# Side-chain replacements in a nanobody against a PadR regulator

The target is a transcription regulator PadR N-terminal domain-containing protein from Thermoplasmatales.

Target sequence: MNSDPTRERILHGLITLYILKELVKRPMHGYELQKSMFETTGQALPQGSIYILLKTMKERGFVISESSVNEKGQQLTVYHITDAGKKFLCDHSQALQLARKIIDDLLSTVDIIENRN

Starting nanobody, numbered sequentially like the target: EVQLQASGGGLVQAGGSLRLSCAASGRTFSIYAMAWFRQAPGKEREFVTAISWDGGTTSYTDSVKGRFTISRDNAKNTVYLEMNSLKPEDTAVYYCATLKDDDYDAWKYPEVYDYWGQGTQVTVSS

Predicted structure:
Amino acid sequence: MNSDPTRERILHGLITLYILKELVKRPMHGYELQKSMFETTGQALPQGSIYILLKTMKERGFVISESSVNEKGQQLTVYHITDAGKKFLCDHSQALQLARKIIDDLLSTVDIIENRN
Amino acid sequence: EVQLQASGGGLVQAGGSLRLSCAASGRTFSIYAMAWFRQAPGKEREFVTAISWDGGTTSYTDSVKGRFTISRDNAKNTVYLEMNSLKPEDTAVYYCATLKDDDYDAWKYPEVYDYWGQGTQVTVSS
Repeated sequence: MNSDPTRERILHGLITLYILKELVKRPMHGYELQKSMFETTGQALPQGSIYILLKTMKERGFVISESSVNEKGQQLTVYHITDAGKKFLCDHSQALQLARKIIDDLLSTVDIIENRN
Repeated sequence: EVQLQASGGGLVQAGGSLRLSCAASGRTFSIYAMAWFRQAPGKEREFVTAISWDGGTTSYTDSVKGRFTISRDNAKNTVYLEMNSLKPEDTAVYYCATLKDDDYDAWKYPEVYDYWGQGTQVTVSS
């Protein structure tokens, strides 16, 4: 009930770009993307979050999926970035630079407020 | 849009059996994976089992393997859960849910499912 839709949209946008960046390197399973995210951020995301984003990214045409079978015979889904996904990632370079500056400024202000009591 | 109606719950003694049904409305049932989740009082909703759109792939949580069987009848737009050798720890509200995306790793996460039924109570007495 107390979730902030604006914060969720901002975080989902950044995670979407992160997923695309990983898929530029190679095709990956959802669990590999989840593991990569934890290794990079040090935080465990809610368990289904990456799959919700992957579903949305398929609907937007940024990724496609295909079935594969692992060594244990388990059926797994492999995700591939599309040309549209690569374009989306590249188009956000300037926006990401701007967002970083705004985030740094905001965090500086929060630090000042907390230290003044 | 899909509407799901779960039924077939009730009170049964340990060791007994129940068959749950989940009837779907809509012509698109045959493109959806279907799952059963359950929620005991005071606990989070947990994955029980799922079946692919064509019935060719199933998944079960470990605690129900060998006792529960999921099946589907696309002509009747219905998914079934046969529950045998029931235990008191199986007591819960059972919910059916549907998912258009067939990423099998995603099946266990309730937040990825598109539509949910209202649930049916299963109570297993000792």

All structures and effects on binding described here were computed by a predictive model, not measured in a laboratory.

## Y104W

Replacing Tyr104 in the nanobody's CDR3 with tryptophan weakened predicted binding. The tyrosine had rested against Gln75 in a target strand, but the variant could not be placed reliably, so the larger ring may have fitted poorly. The starting design remained the template, the best design so far and the basis for comparison.

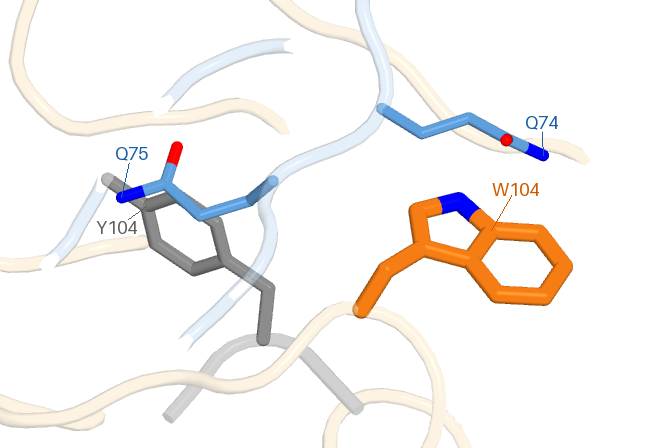
Y104W near target Gln74 and Gln75, with the old side chain gray, the new one orange and target residues blue. In every panel, a dashed line is a polar contact in that particular model; the description keeps to bonds found in a majority of the models.

## Y104M, D105F and D114E

This triple CDR3 variant ranked worse and was set aside. Nanobody Tyr104 had touched target Gln75, Asp105 had lain against target Tyr51, and Asp114 had formed a salt bridge with target Lys55. Without a dependable model of the complex, no single replacement could be blamed.

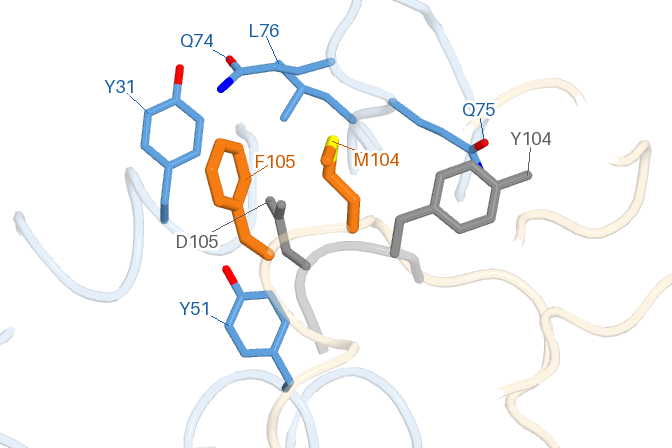
D105F and Y104M with target Tyr31, Tyr51, Gln74, Gln75 and Leu76.

## D101E and D114S

Predicted binding was weaker with these CDR3 replacements, and the template stood. The two aspartates had formed salt bridges with target Lys58 and Lys55, respectively. Glutamate lengthened one acidic side chain and serine removed the other's charge, possibly disturbing those pairings, though the variant's position on the target was uncertain.

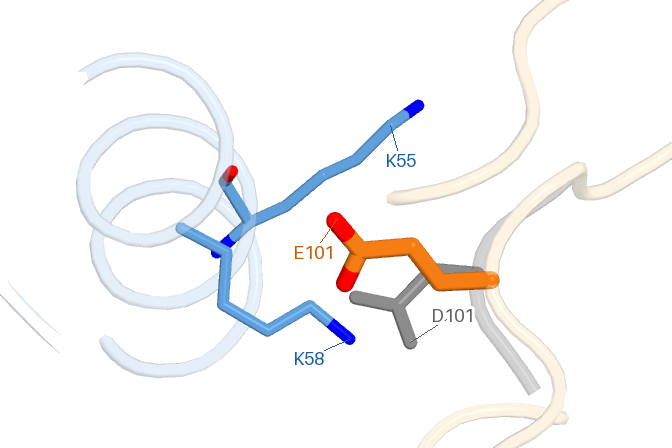
D101E, laid onto the template's pose, with target Lys55 and Lys58.

## D101Y

With tyrosine at CDR3 position 101, the design ranked about the same and was not adopted. The salt bridge to target Lys58 disappeared, as did nanobody Leu99's contact with target Lys55. In exchange, the ring packed against target Leu54, Lys55 and Tyr79 and hydrogen-bonded to Tyr79, apparently an even trade.

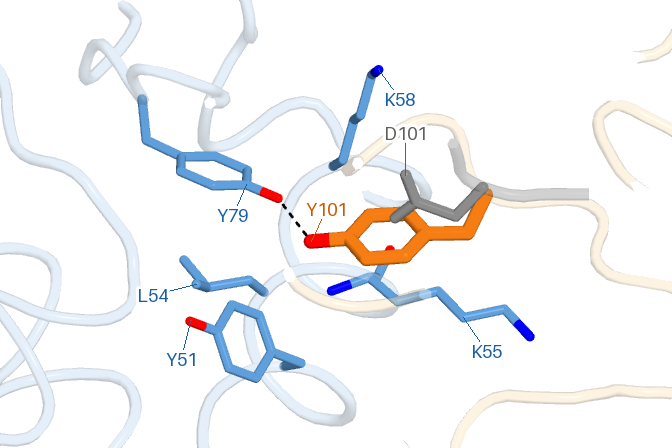
D101Y among target Tyr51, Leu54, Lys55, Lys58 and Tyr79.

## Y104Q, D105I and A106T

Replacing these consecutive CDR3 residues made predicted binding far weaker, so the template was retained. The original residues had spanned target Gln75 and Tyr51. Losing an aromatic ring while adding two β-branched side chains may have distorted the loop, but no trustworthy pose emerged to show it.

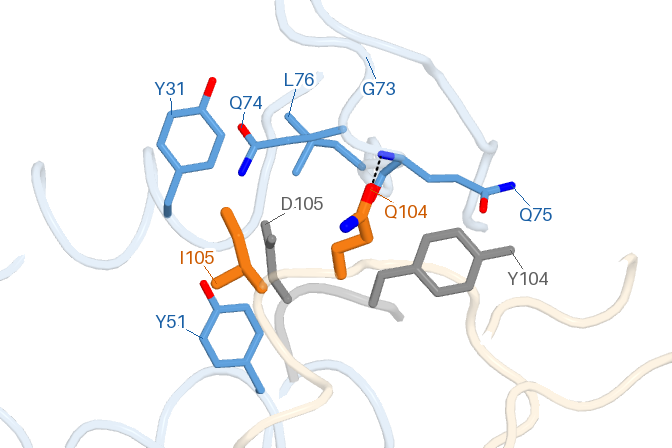
Y104Q and D105I near target Tyr31, Tyr51 and Gly73 through Leu76.

## W53K, E111K and D114E

This variant ranked better and became the template. In CDR2, neither Trp53 nor its lysine replacement touched the target steadily. In CDR3, Lys111 kept the glutamate's contact with target Ile52 and added Gly48, while Glu114 only grazed target Lys55, the aspartate's former salt-bridge partner.

Elsewhere, nanobody Ser52 gained a hydrogen bond to target Gln75, Thr57 reached target Gln74, and Asp102 met Gln75, although Asp103 lost its hydrogen bond to target Tyr79. Closer engagement of the strand may have helped, but the replacements could not be credited separately.

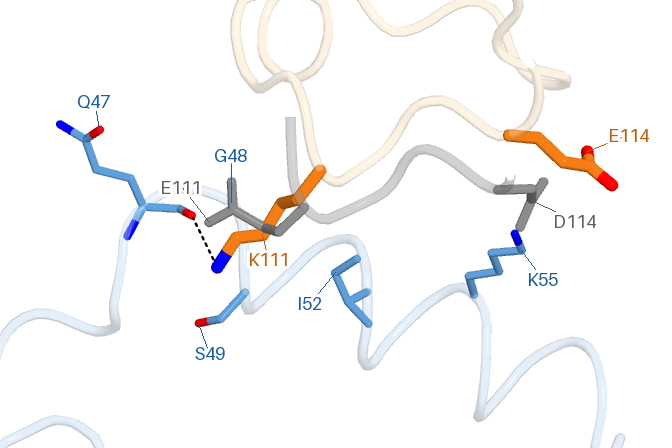
E111K and D114E with target Gln47, Gly48, Ser49, Ile52 and Lys55.

## D101Y and K111E

Weaker predicted binding ruled out this CDR3 pair. Tyr101 packed against target Lys55 instead of pairing with Lys58, and the restored Glu111 touched target Gln47 and Gly48 but not Ile52. Nanobody Ser52 and Thr57 lost their strand contacts. Because D101Y alone had been neutral, suspicion fell on K111E, although that earlier comparison used a different template.

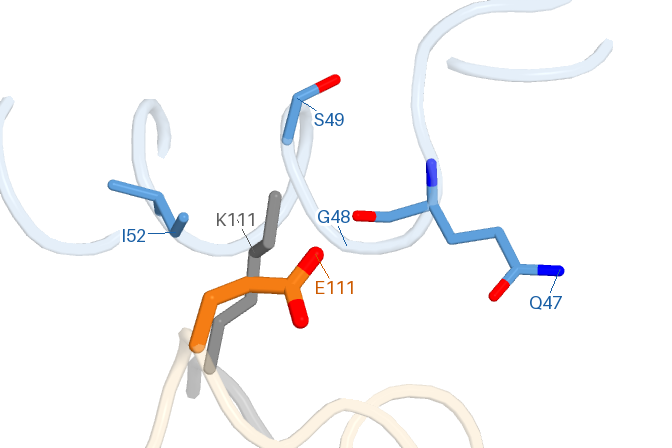
K111E beside target Gln47, Gly48, Ser49 and Ile52.

## Y104W and Y109S

The design ranked far worse with these CDR3 replacements and was dropped. In the template, Tyr104 hydrogen-bonded to target Gln74 and paired backbone to backbone with Gln75, while Tyr109 covered target Gln47, Gly48 and Tyr51. The variant had no reliable pose. Tryptophan had already been unfavorable alone, and serine probably removed useful packing as well.

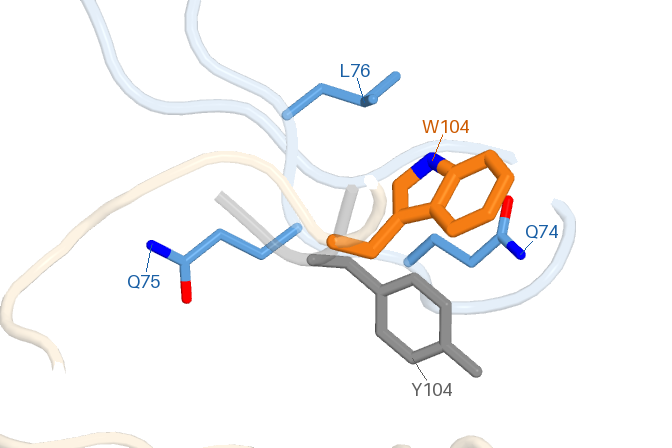
Y104W near target Gln74, Gln75 and Leu76.

## T57H, D102H and Y104S

Predicted binding weakened with this combination, leaving the template unchanged. The nanobody shifted, and His57 in CDR2 hydrogen-bonded to target Gln75, whereas threonine had packed against Gln74. In CDR3, His102 lay against target Ile52 and Lys55, giving up the aspartate's backbone pairing with Thr77, and Ser104 only brushed Gln75 and Thr77. The new contacts apparently could not make up for lost pairing along the strand.

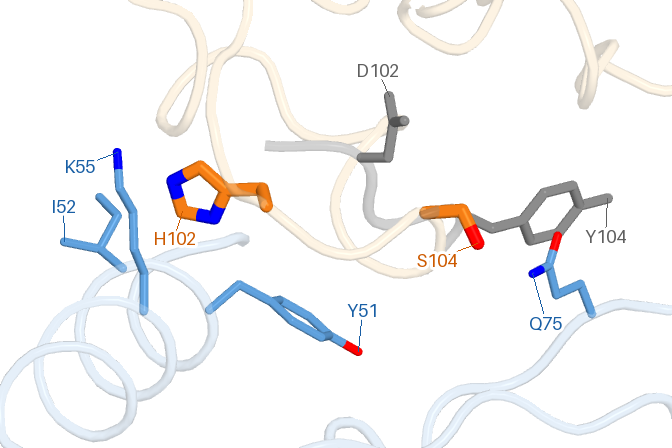
D102H and Y104S with target Tyr51, Ile52, Lys55 and Gln75, the old nanobody laid onto the new pose.

## S52T

Threonine at CDR2 position 52 ranked worse, and serine was kept. Ser52 had hydrogen-bonded to target Gln75. Threonine retains a hydroxyl, so its extra methyl group may have been hard to accommodate, though the predicted complex was too uncertain to tell.

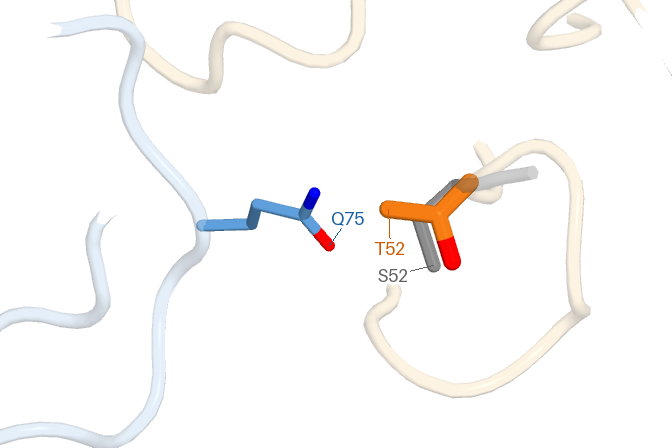
S52T beside target Gln75.

## K100D

Reversing the charge at CDR3 position 100 strengthened predicted binding and gave a new template. Neither side chain contacted the target steadily, so the effect seemed indirect, perhaps through less repulsion from the target's lysines or a resettled loop.

Nanobody Asp101 exchanged its salt bridge with target Lys58 for a hydrogen bond to Thr77. Asp103 gained packing against target Leu76 and a hydrogen bond to the Thr77 backbone. Nanobody Ser52 and Thr57 lost their contacts with target Gln75 and Gln74, respectively, suggesting that neither was essential.

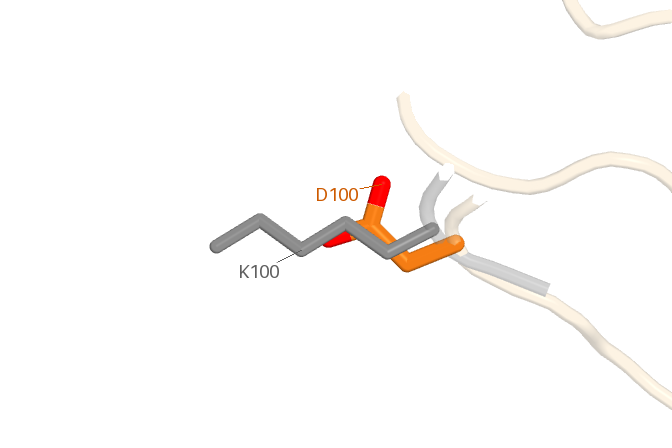
K100D, with no target residue close enough to be drawn.

## D101I

Isoleucine at CDR3 position 101 ranked better and was carried forward. It gave up the aspartate's hydrogen bond to target Thr77 and only skimmed Tyr51, Thr77 and Tyr79. Its neighbors, however, gained contacts: Asp100 formed a salt bridge with target Lys55, Asp102 made a backbone hydrogen bond with Thr77, and Tyr104 reached Leu76. Interrupting a run of aspartates may have let the loop settle more favorably.

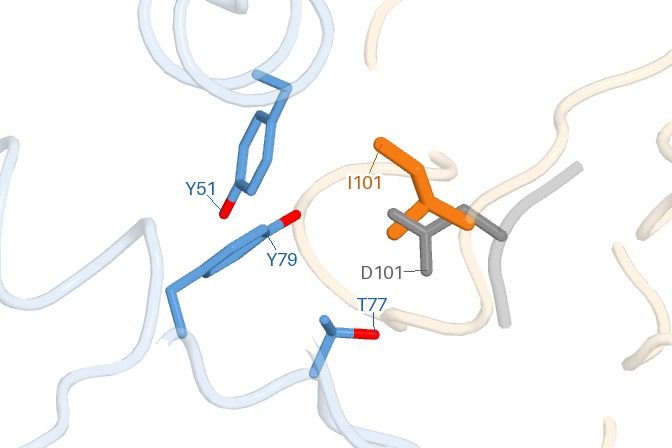
D101I near target Tyr51, Thr77 and Tyr79.

## D102Y

Predicted binding became much weaker with tyrosine at CDR3 position 102, so aspartate stayed. Asp102 had packed against target Gln75 and made a backbone hydrogen bond with Thr77, whereas the ring hardly touched that strand. Nanobody Thr57 also lost a hydrogen bond to Gln75. Although Ile101 and Asp103 gained packing against target Tyr51, the bulky ring seemed to loosen the hold on the strand.

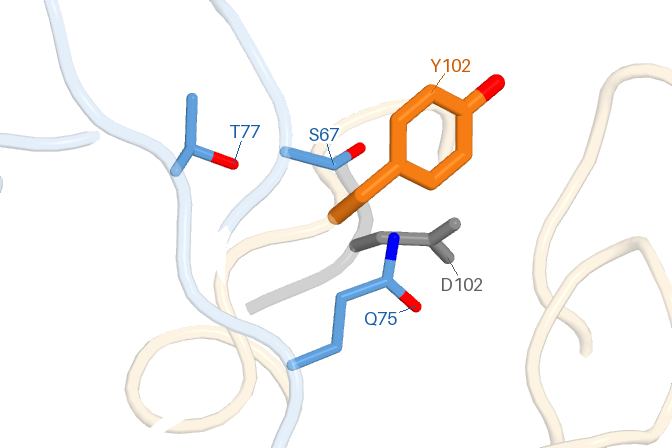
D102Y with target Ser67, Gln75 and Thr77.

## V112L

The ranking was essentially unchanged by leucine at CDR3 position 112, and the template kept valine. The longer side chain packed against target Tyr51 and Ile52 instead of Gly48, and nanobody Lys111 gained a hydrogen bond to the target's Gln47 backbone. Either aliphatic residue appeared to suit this patch.

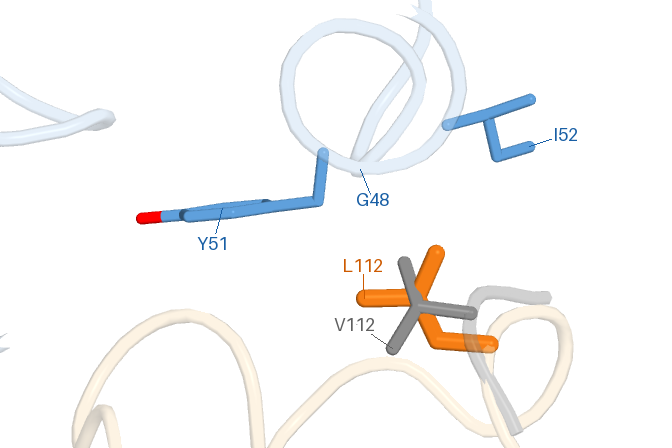
V112L against target Gly48, Tyr51 and Ile52.

## D54K and W107F

Together, these replacements gave stronger predicted binding, and both were kept. CDR2 position 54 made no steady target contact before or after, and Phe107 in CDR3 lost the tryptophan's contact with target Gln75. Nanobody Tyr104 also left target Leu76. However, nanobody Ser52 regained its hydrogen bond to Gln75, while Thr57 packed against Gln74 and bonded to the Gln75 backbone. The smaller ring may have made room for CDR2, but neither replacement was tested alone.

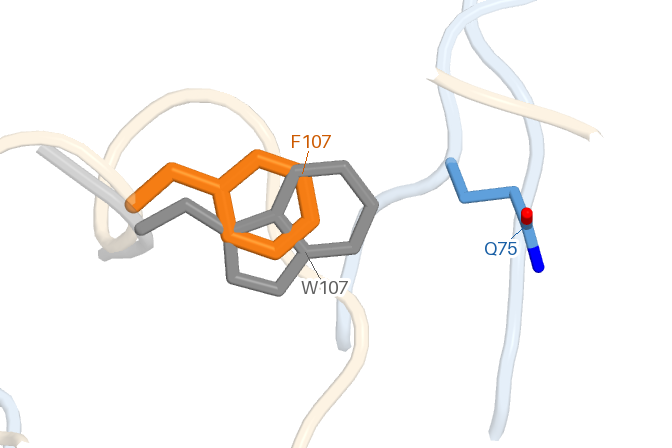
W107F near target Gln75.

## The resulting design and the target's preferences

The best design carried W53K, D54K, K100D, D101I, W107F, E111K and D114E. It ranked far better than the start, with a confidently predicted interface.

Final sequence: EVQLQASGGGLVQAGGSLRLSCAASGRTFSIYAMAWFRQAPGKEREFVTAISKKGGTTSYTDSVKGRFTISRDNAKNTVYLEMNSLKPEDTAVYYCATLDIDDYDAFKYPKVYEYWGQGTQVTVSS

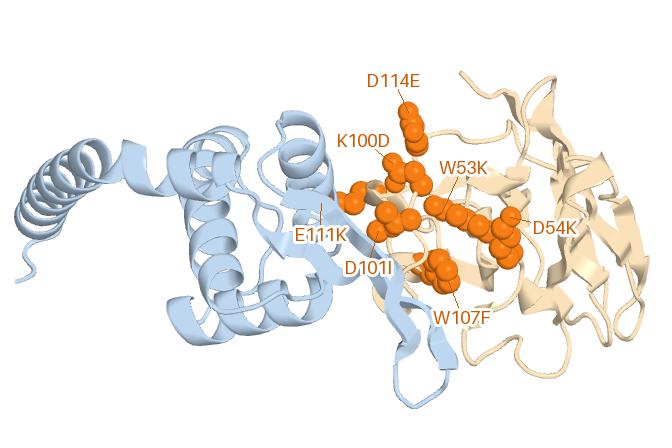
The final complex, with the target pale blue, the nanobody pale orange and side chains that differ from the start as orange spheres.

The predictions favored a close, largely polar fit along the target strand from Gln74 to Thr77. The nanobody supplied it through small hydroxyl-bearing Ser52 and Thr57, acidic Asp102 and Asp103, and aromatic Tyr104, with backbone hydrogen bonds contributing throughout.

Target Tyr51 and the neighboring Gln47, Gly48 and Ile52 were covered by nanobody Ile101, Asp105, Ala106, Tyr109, Lys111 and Val112. Here the models favored isoleucine over aspartate at 101, accepted valine or leucine at 112, and supported lysine at 111 only in combined variants. Target Lys55 paired with acidic side chains at 100 and 114, whereas a salt bridge to target Lys58 was dispensable.

The predictions argued against extra bulk at nanobody positions 52, 102 and 104. Every variant that replaced Tyr104 ranked worse, although only tryptophan was tried alone. Replacements at 105, 106 and 109 also merit caution, since they appeared only in unfavorable combinations.